# Reshaping a minibinder for an AAA-type ATPase

Our target is the ATPase AAA-type core domain-containing protein from the Terrabacteria group.

Target sequence: MNMTDIEKELATRIRNVCNVQARYRILWIVGEPRCGKSFLCKSLCKNNGWKYINYTLGQGFLDCVVGQEEIYRPNNFLDDLYRWCNKTTADFIVFDEIEPLLSLWTWDIQEEFFKLVGRAPGLTTGVVITTRTRTAQQLNKIFLEMDQNHIYEIKQGVTSWFK

Starting binder: SRRRRRRRRRRRRQRRRAERLLREVERLVEALERSGRNPALAAKLRDGLENQLNLFDWLWDHPEMEDDEVWDKLFDFGMRALSGVLDAALRPN

A model of the two together, with the target as the first chain:
Amino acid sequence: MNMTDIEKELATRIRNVCNVQARYRILWIVGEPRCGKSFLCKSLCKNNGWKYINYTLGQGFLDCVVGQEEIYRPNNFLDDLYRWCNKTTADFIVFDEIEPLLSLWTWDIQEEFFKLVGRAPGLTTGVVITTRTRTAQQLNKIFLEMDQNHIYEIKQGVTSWFK
Amino acid sequence: SRRRRRRRRRRRRQRRRAERLLREVERLVEALERSGRNPALAAKLRDGLENQLNLFDWLWDHPEMEDDEVWDKLFDFGMRALSGVLDAALRPN
């Protein structure tokens, strides 16, 4: 499967799973470090007119977390998420590079983050979040009430994508 | 440029410091795990170690980050957290 096929499959999954009538409008992209998540997400957003946010190097971590790292918690991220969703006209927002945010928290607070964000009600924009901190299996254990279709695992390495 | 070269050299030195500490913490956590004496503490320390491994791996994947202040804050946080894991591994009581 080449890059274009993977991108089309992913875009279709996102539109089907996180449409405006869905109970939960979050999809998680997971994969090993250097599996090509960032390249895929940038291409996906460019080709579909969706909003891409590099959370750590762009408009997230620096604006919302730096200066208050010790008190910033999952509910604060959720508040910020609603703010982003309310400001955009795009159908979907893709958040990339959240690992530094997760690293501020113990494992139990990270679990709270995944539960809280994954179950966020009333999102006016579909949301996609990438991570390499958790496997698909680990997220499935956290998301007992959510369809497994909300997790997309990238199993192929970067080298196989550029053929 | 001179600025980019200085940044790369400084960050390589930081990486070597972090890798030395990571190796020491890994050895201690492994020893605690093998002993079987305190499995709850061992699991907690393993989680802490894995968190800092993830943060440092993320930093090493972004060597051209231009914001030195953000880089240094994340690096310093990682080193302090890892030192906390080390301290706990050395004082199990």

Every structure and binding outcome we discuss comes from computation, and none has been measured.

## 1. N51R

We begin in the binder's second helix with N51R, and the predicted effect is negative. The asparagine hydrogen-bonds to the backbone of target W105 and to target Q110. With arginine, the binder can no longer be placed reliably on the target. A short amide can both donate and accept hydrogen bonds at close range, and a long, charged side chain probably cannot reproduce that geometry. We keep the starting design.

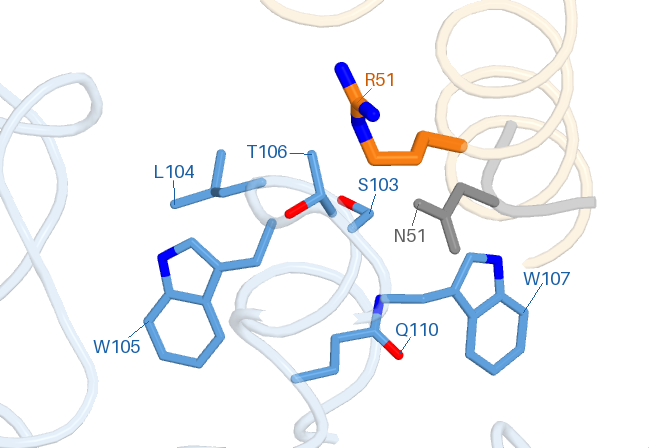
N51R, with the old side chain in gray, the new one in orange, and target residues including W105, W107 and Q110 in blue. The close-ups each come from a single predicted structure, whose polar contacts are dashed; some don't hold up in repeat predictions, and the text doesn't count them.

## 2. D47E

One turn back along the same helix, D47E is predicted to improve binding. The aspartate simply rests against target W107. Glutamate keeps that contact and adds a hydrogen bond to the W107 backbone, while binder E50 also settles against this tryptophan. The charge is the same, so the benefit plausibly comes from the reach of one extra methylene. We carry D47E forward.

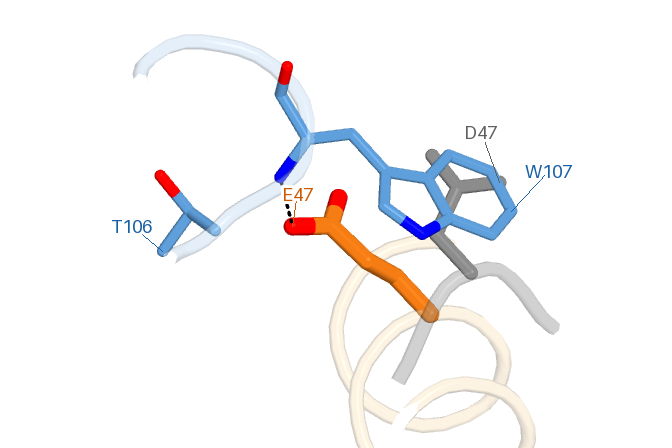
D47E beside target T106 and W107.

## 3. F77W

Now to the third helix, where F77W is predicted to be strongly deleterious. The phenylalanine lies against target L104, a natural pairing of nonpolar groups. The tryptophan variant yields no trustworthy arrangement of the complex, so we have no new contacts to inspect. Perhaps the larger ring is hard to accommodate with the rest of the binder as it stands. We leave the change behind.

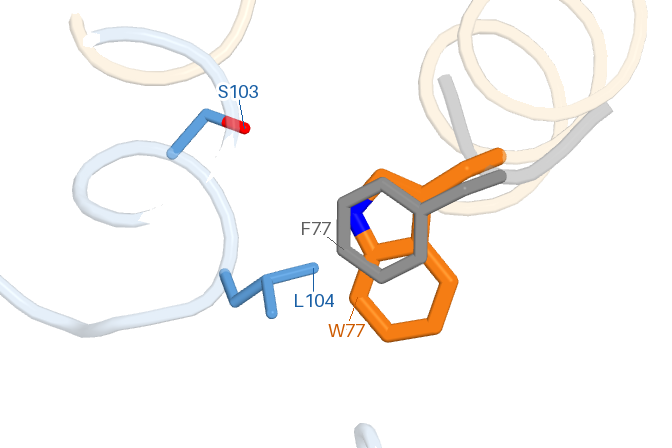
F77W next to target S103 and L104.

## 4. N51R+L55F+F77W

Combining N51R+L55F+F77W gives what is expected to be a much weaker binder than the best design so far. Before the changes, binder N51 hydrogen-bonds to target W105, W107 and Q110, binder L55 in the second helix covers target P100 and S103, and binder F77 meets target L104. Afterward, the binding mode is uncertain. N51R and F77W are each unfavorable alone, so we learn little about L55F. The combination is dropped.

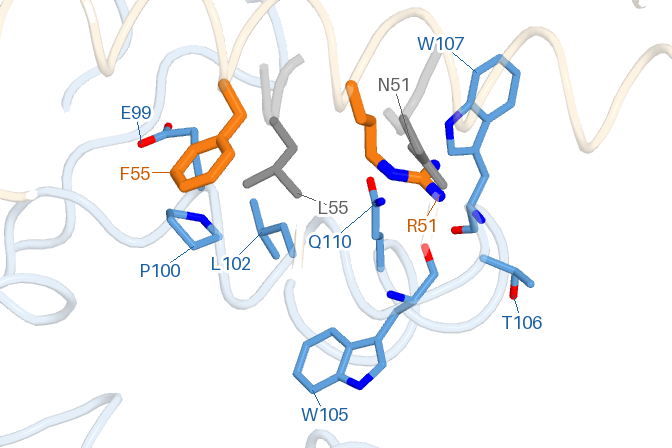
N51R and L55F, overlaid on the earlier design's pose, near target P100, W105, W107 and Q110.

## 5. L74K

With L74K, in the third helix, predicted binding is sharply reduced. The leucine nestles against target F61 and P100, whereas the lysine variant finds no dependable fit. Neither target side chain can compensate a charge, so the likely problem is the cost of pulling lysine out of water and into a greasy patch. Leucine stays.

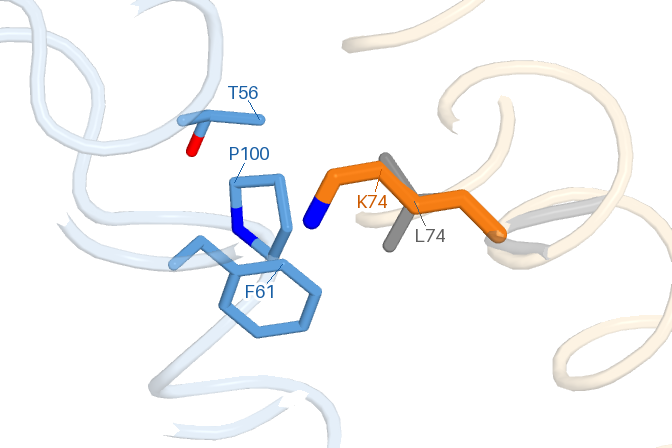
L74K, superimposed on the earlier design's pose, with target T56, F61 and P100.

## 6. L55P

L55P is predicted to impair binding severely. We give up a leucine that contacts target P100 and S103, and the modelled complex becomes unreliable. Think about the backbone here: proline lacks the amide hydrogen that a helix needs. It may distort the second helix, which also presents binder N51 and W58 to the target. The best design so far still carries only D47E.

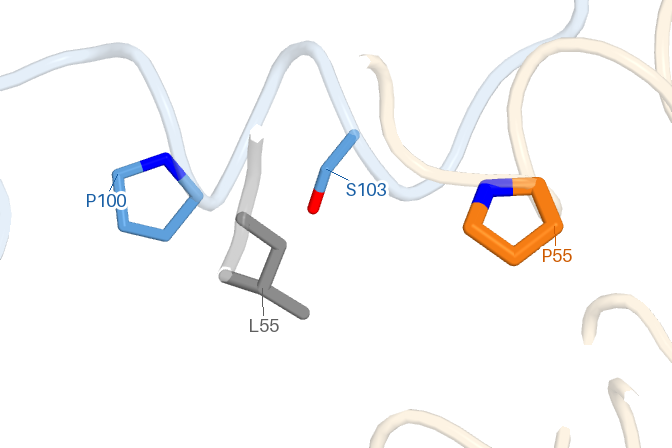
L55P, laid over the earlier design's pose, beside target P100 and S103.

## 7. L55F+M65I+F77W

Next comes L55F+M65I+F77W, and the predicted effect is positive. At binder position 55, phenylalanine keeps the contact with target P100 but loses S103. In the loop between the second and third helices, isoleucine leans on target L57, as methionine does. Binder W77 goes well beyond the old L104 contact, also touching target F61, E69 and S103 and hydrogen-bonding to E69, which a phenylalanine ring cannot do. Elsewhere, binder L74 trades target P100 for T56 and L62, and binder D61 gains packing against target R34.

Notice that this is the same tryptophan that fares so badly in steps 3 and 4. Its effect apparently depends on its company, and we cannot credit any single change. All three go forward.

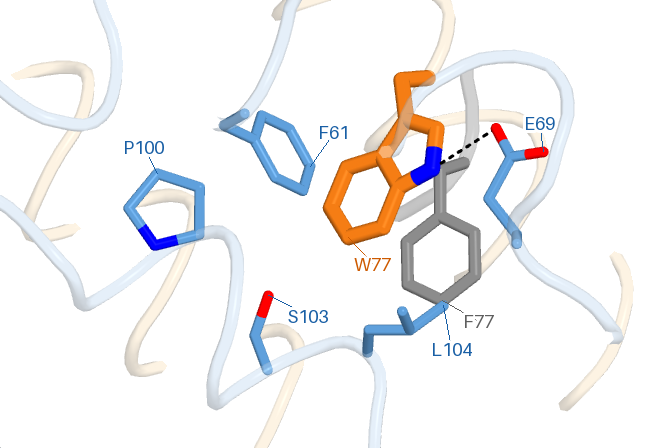
F77W among target F61, E69, P100, S103 and L104.

## 8. N51R

On this new background, N51R is predicted to be deleterious. The asparagine touches target S103 and hydrogen-bonds to W107, Q110 and the backbone of W105. Arginine instead bonds to the S103 backbone and lies along target S103, W105 and T106, while binder E47 picks up a contact with T106. The added packing seems a poor exchange for the asparagine's hydrogen-bond network, and we retain N51.

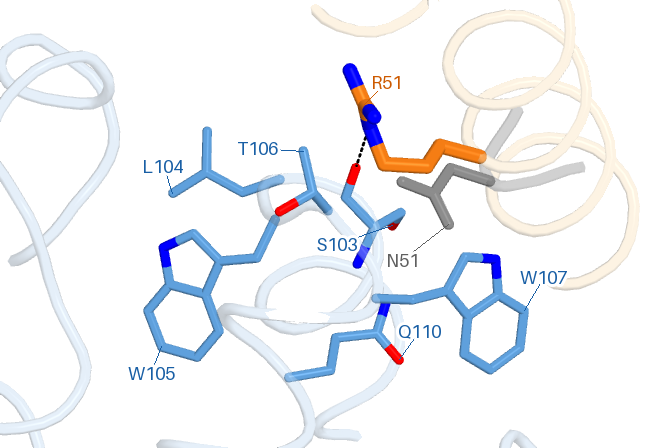
N51R along the target stretch from S103 to W107, with Q110.

## 9. V70A

Trimming a third-helix side chain with V70A is predicted to improve binding greatly. Yet valine only grazes target L57 and L62, and alanine does the same, so the contacts do not explain the gain. Alanine favors a helix more than valine does, and its small size might let neighboring residues seat better, but both ideas are conjecture. V70A joins the best design so far.

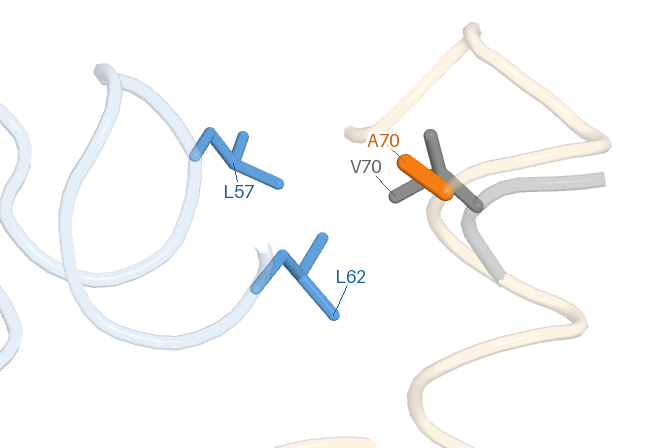
V70A near target L57 and L62.

## 10. L74V

A turn further along, L74V has a strongly negative predicted effect. Leucine spans target T56, F61 and L62, while valine reaches only L62. Being nonpolar is evidently not enough here, and the side chain seems to need the length to cover the patch. We stay with leucine.

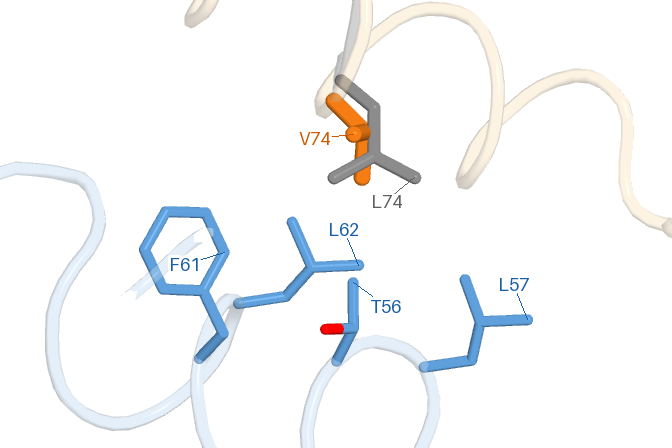
L74V facing target T56, L57, F61 and L62.

## 11. L90R

Near the end of the third helix, L90R leaves predicted binding essentially unchanged. Neither side chain makes a lasting contact with the target, which probably explains the tolerance. Elsewhere, binder W77 loses touch with target S103, and binder R80 loses its salt bridge to target E69, at little apparent cost. The change is not kept.

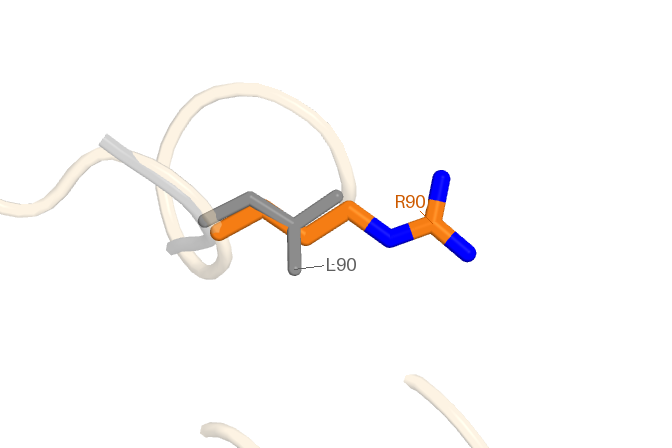
L90R, with no target residue close enough to be drawn.

## 12. E47D

E47D restores the starting residue, and the result is expected to be a weaker binder. Glutamate lies against target W107 and bonds to its backbone, whereas aspartate merely brushes target T106. The neighbors suffer too: binder E50 loses its contact with W107, and binder N51 its hydrogen bond to that residue. This supports our reading of step 2, that reach matters along this part of the target. E47 remains.

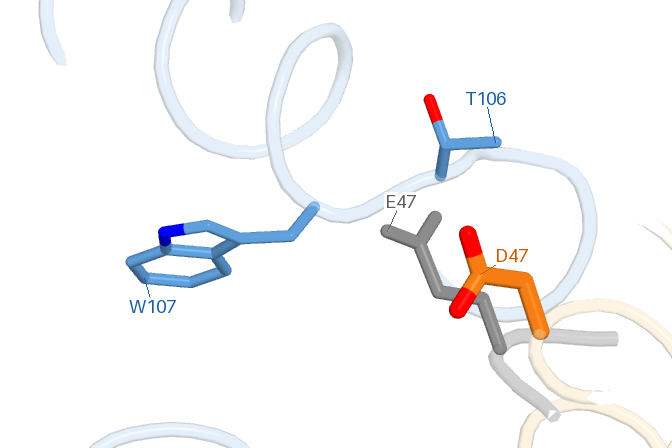
E47D alongside target T106 and W107.

## 13. L74N

L74N is predicted to be highly deleterious. In place of leucine's contacts with target T56, F61 and L62, we get a complex too uncertain to interpret. Asparagine is roughly leucine's shape, but polar. Together with lysine and valine, it suggests that this site needs both nonpolar character and sufficient length. Leucine holds its place.

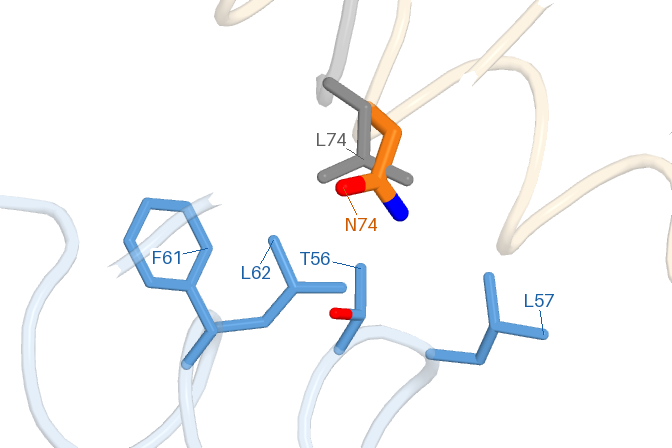
L74N with target T56, L57, F61 and L62.

## 14. A81M

With A81M, in the third helix, predicted binding is improved. Alanine has no consistent contact with the target, but methionine extends to target E69, already the partner of binder W77 and R80. Although glutamate is charged at its tip, its methylene groups offer a surface for a flexible nonpolar chain. That added packing may outweigh the contact that binder W77 loses with target S103. We adopt A81M.

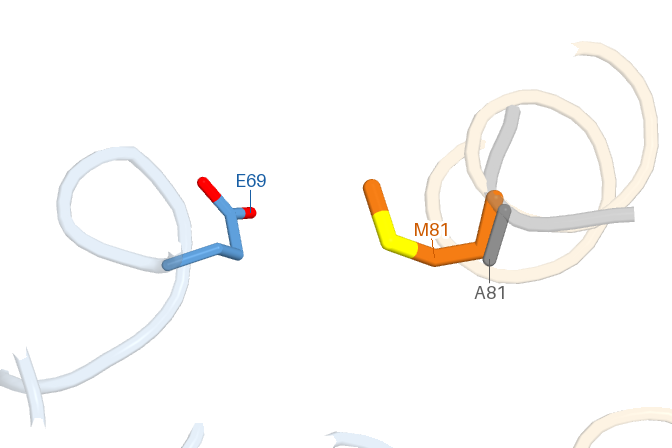
A81M beside target E69.

## 15. E47I+D57M+W58F

Changing the second helix with E47I+D57M+W58F is predicted to impair binding heavily, and no convincing placement emerges. Consider what we remove. Binder E47 bonds to the backbone of target W107, and binder D57 has only a glancing contact with target R132. Binder W58 sits among target T56, E97, E99, P100 and R132 and hydrogen-bonds to E97. Isoleucine and phenylalanine side chains cannot supply those hydrogen bonds, making them reasonable suspects, though this step does not separate the three changes. None is kept.

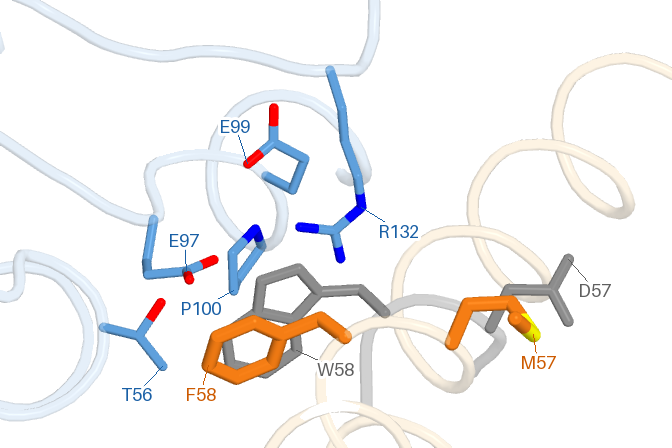
W58F and D57M near target T56, E97, E99, P100 and R132.

## 16. D57A+D61P+R80E

For D57A+D61P+R80E, predicted binding is greatly reduced. Binder D57 only skims target R132, but binder D61 forms salt bridges with target R34 and R132, and binder R80 pairs with target E69. The variant has no well-defined binding mode. Proline removes a complementary charge and may disturb the end of the second helix, while glutamate at position 80 would face another negative charge. Either could be costly, and we cannot apportion the blame. We discard all three changes.

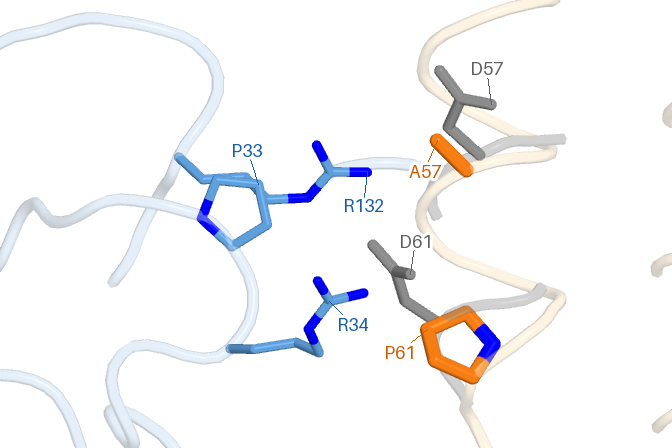
D61P and D57A opposite target P33, R34 and R132.

## 17. A70L

A70L is expected to give a far weaker binder. Alanine makes only light contact with target L57 and L62, and with leucine the binder's position becomes doubtful. Leucine is comfortable in helices, so crowding is the more plausible cause, which also fits alanine's advantage over valine. We keep alanine.

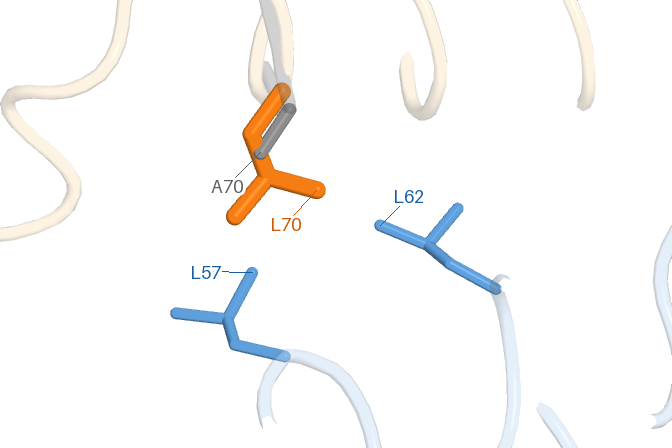
A70L, placed on the earlier design's pose, near target L57 and L62.

## The resulting design and its lessons

The best design overall comes from step 14. It carries D47E+L55F+M65I+V70A+F77W+A81M, has a confidently modelled interface, and is predicted to bind far better than the start.

Final sequence: SRRRRRRRRRRRRQRRRAERLLREVERLVEALERSGRNPALAAKLREGLENQLNFFDWLWDHPEIEDDEAWDKLFDWGMRMLSGVLDAALRPN

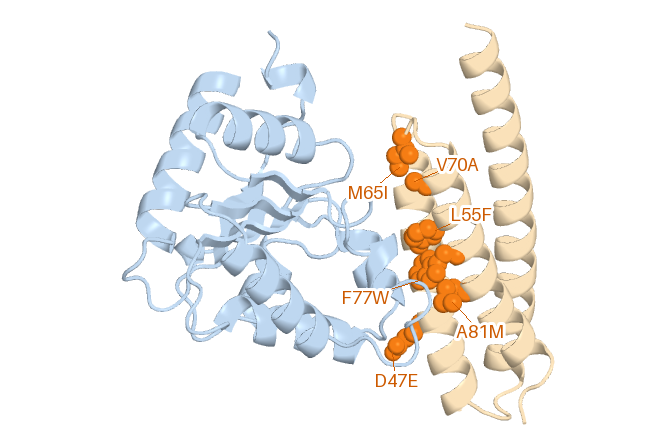
The whole final complex, with the target in pale blue, the binder in pale orange, and side chains that differ from the start as orange spheres.

So what does this target want? On its nonpolar surface, the predictions favor leucine at binder position 74, against target T56, F61 and L62, with a small alanine nearby at 70. They favor binder F55, I65 and W77 as a set, meeting target P100, L57 and the patch around F61 and L104, respectively.

Along the target's W105 to W107 stretch, they prefer glutamate's reach at binder position 47 and asparagine's compact amide at 51, supported by binder E50. Around target E69, they favor methionine at binder position 81, beside W77 and the positive R80. The modelled interface also includes binder W58 and H62 bonding to target E97, and the acidic binder D61 pairing with target R34 and R132, although those residues and R80 are never changed alone.

The predictions argue against arginine at binder position 51, proline at 55, bulk at 70, and a charged, polar or shorter side chain at 74. They also disfavor introducing W77 by itself, and combinations that strip away the binder's hydrogen bonds and salt bridges to the target.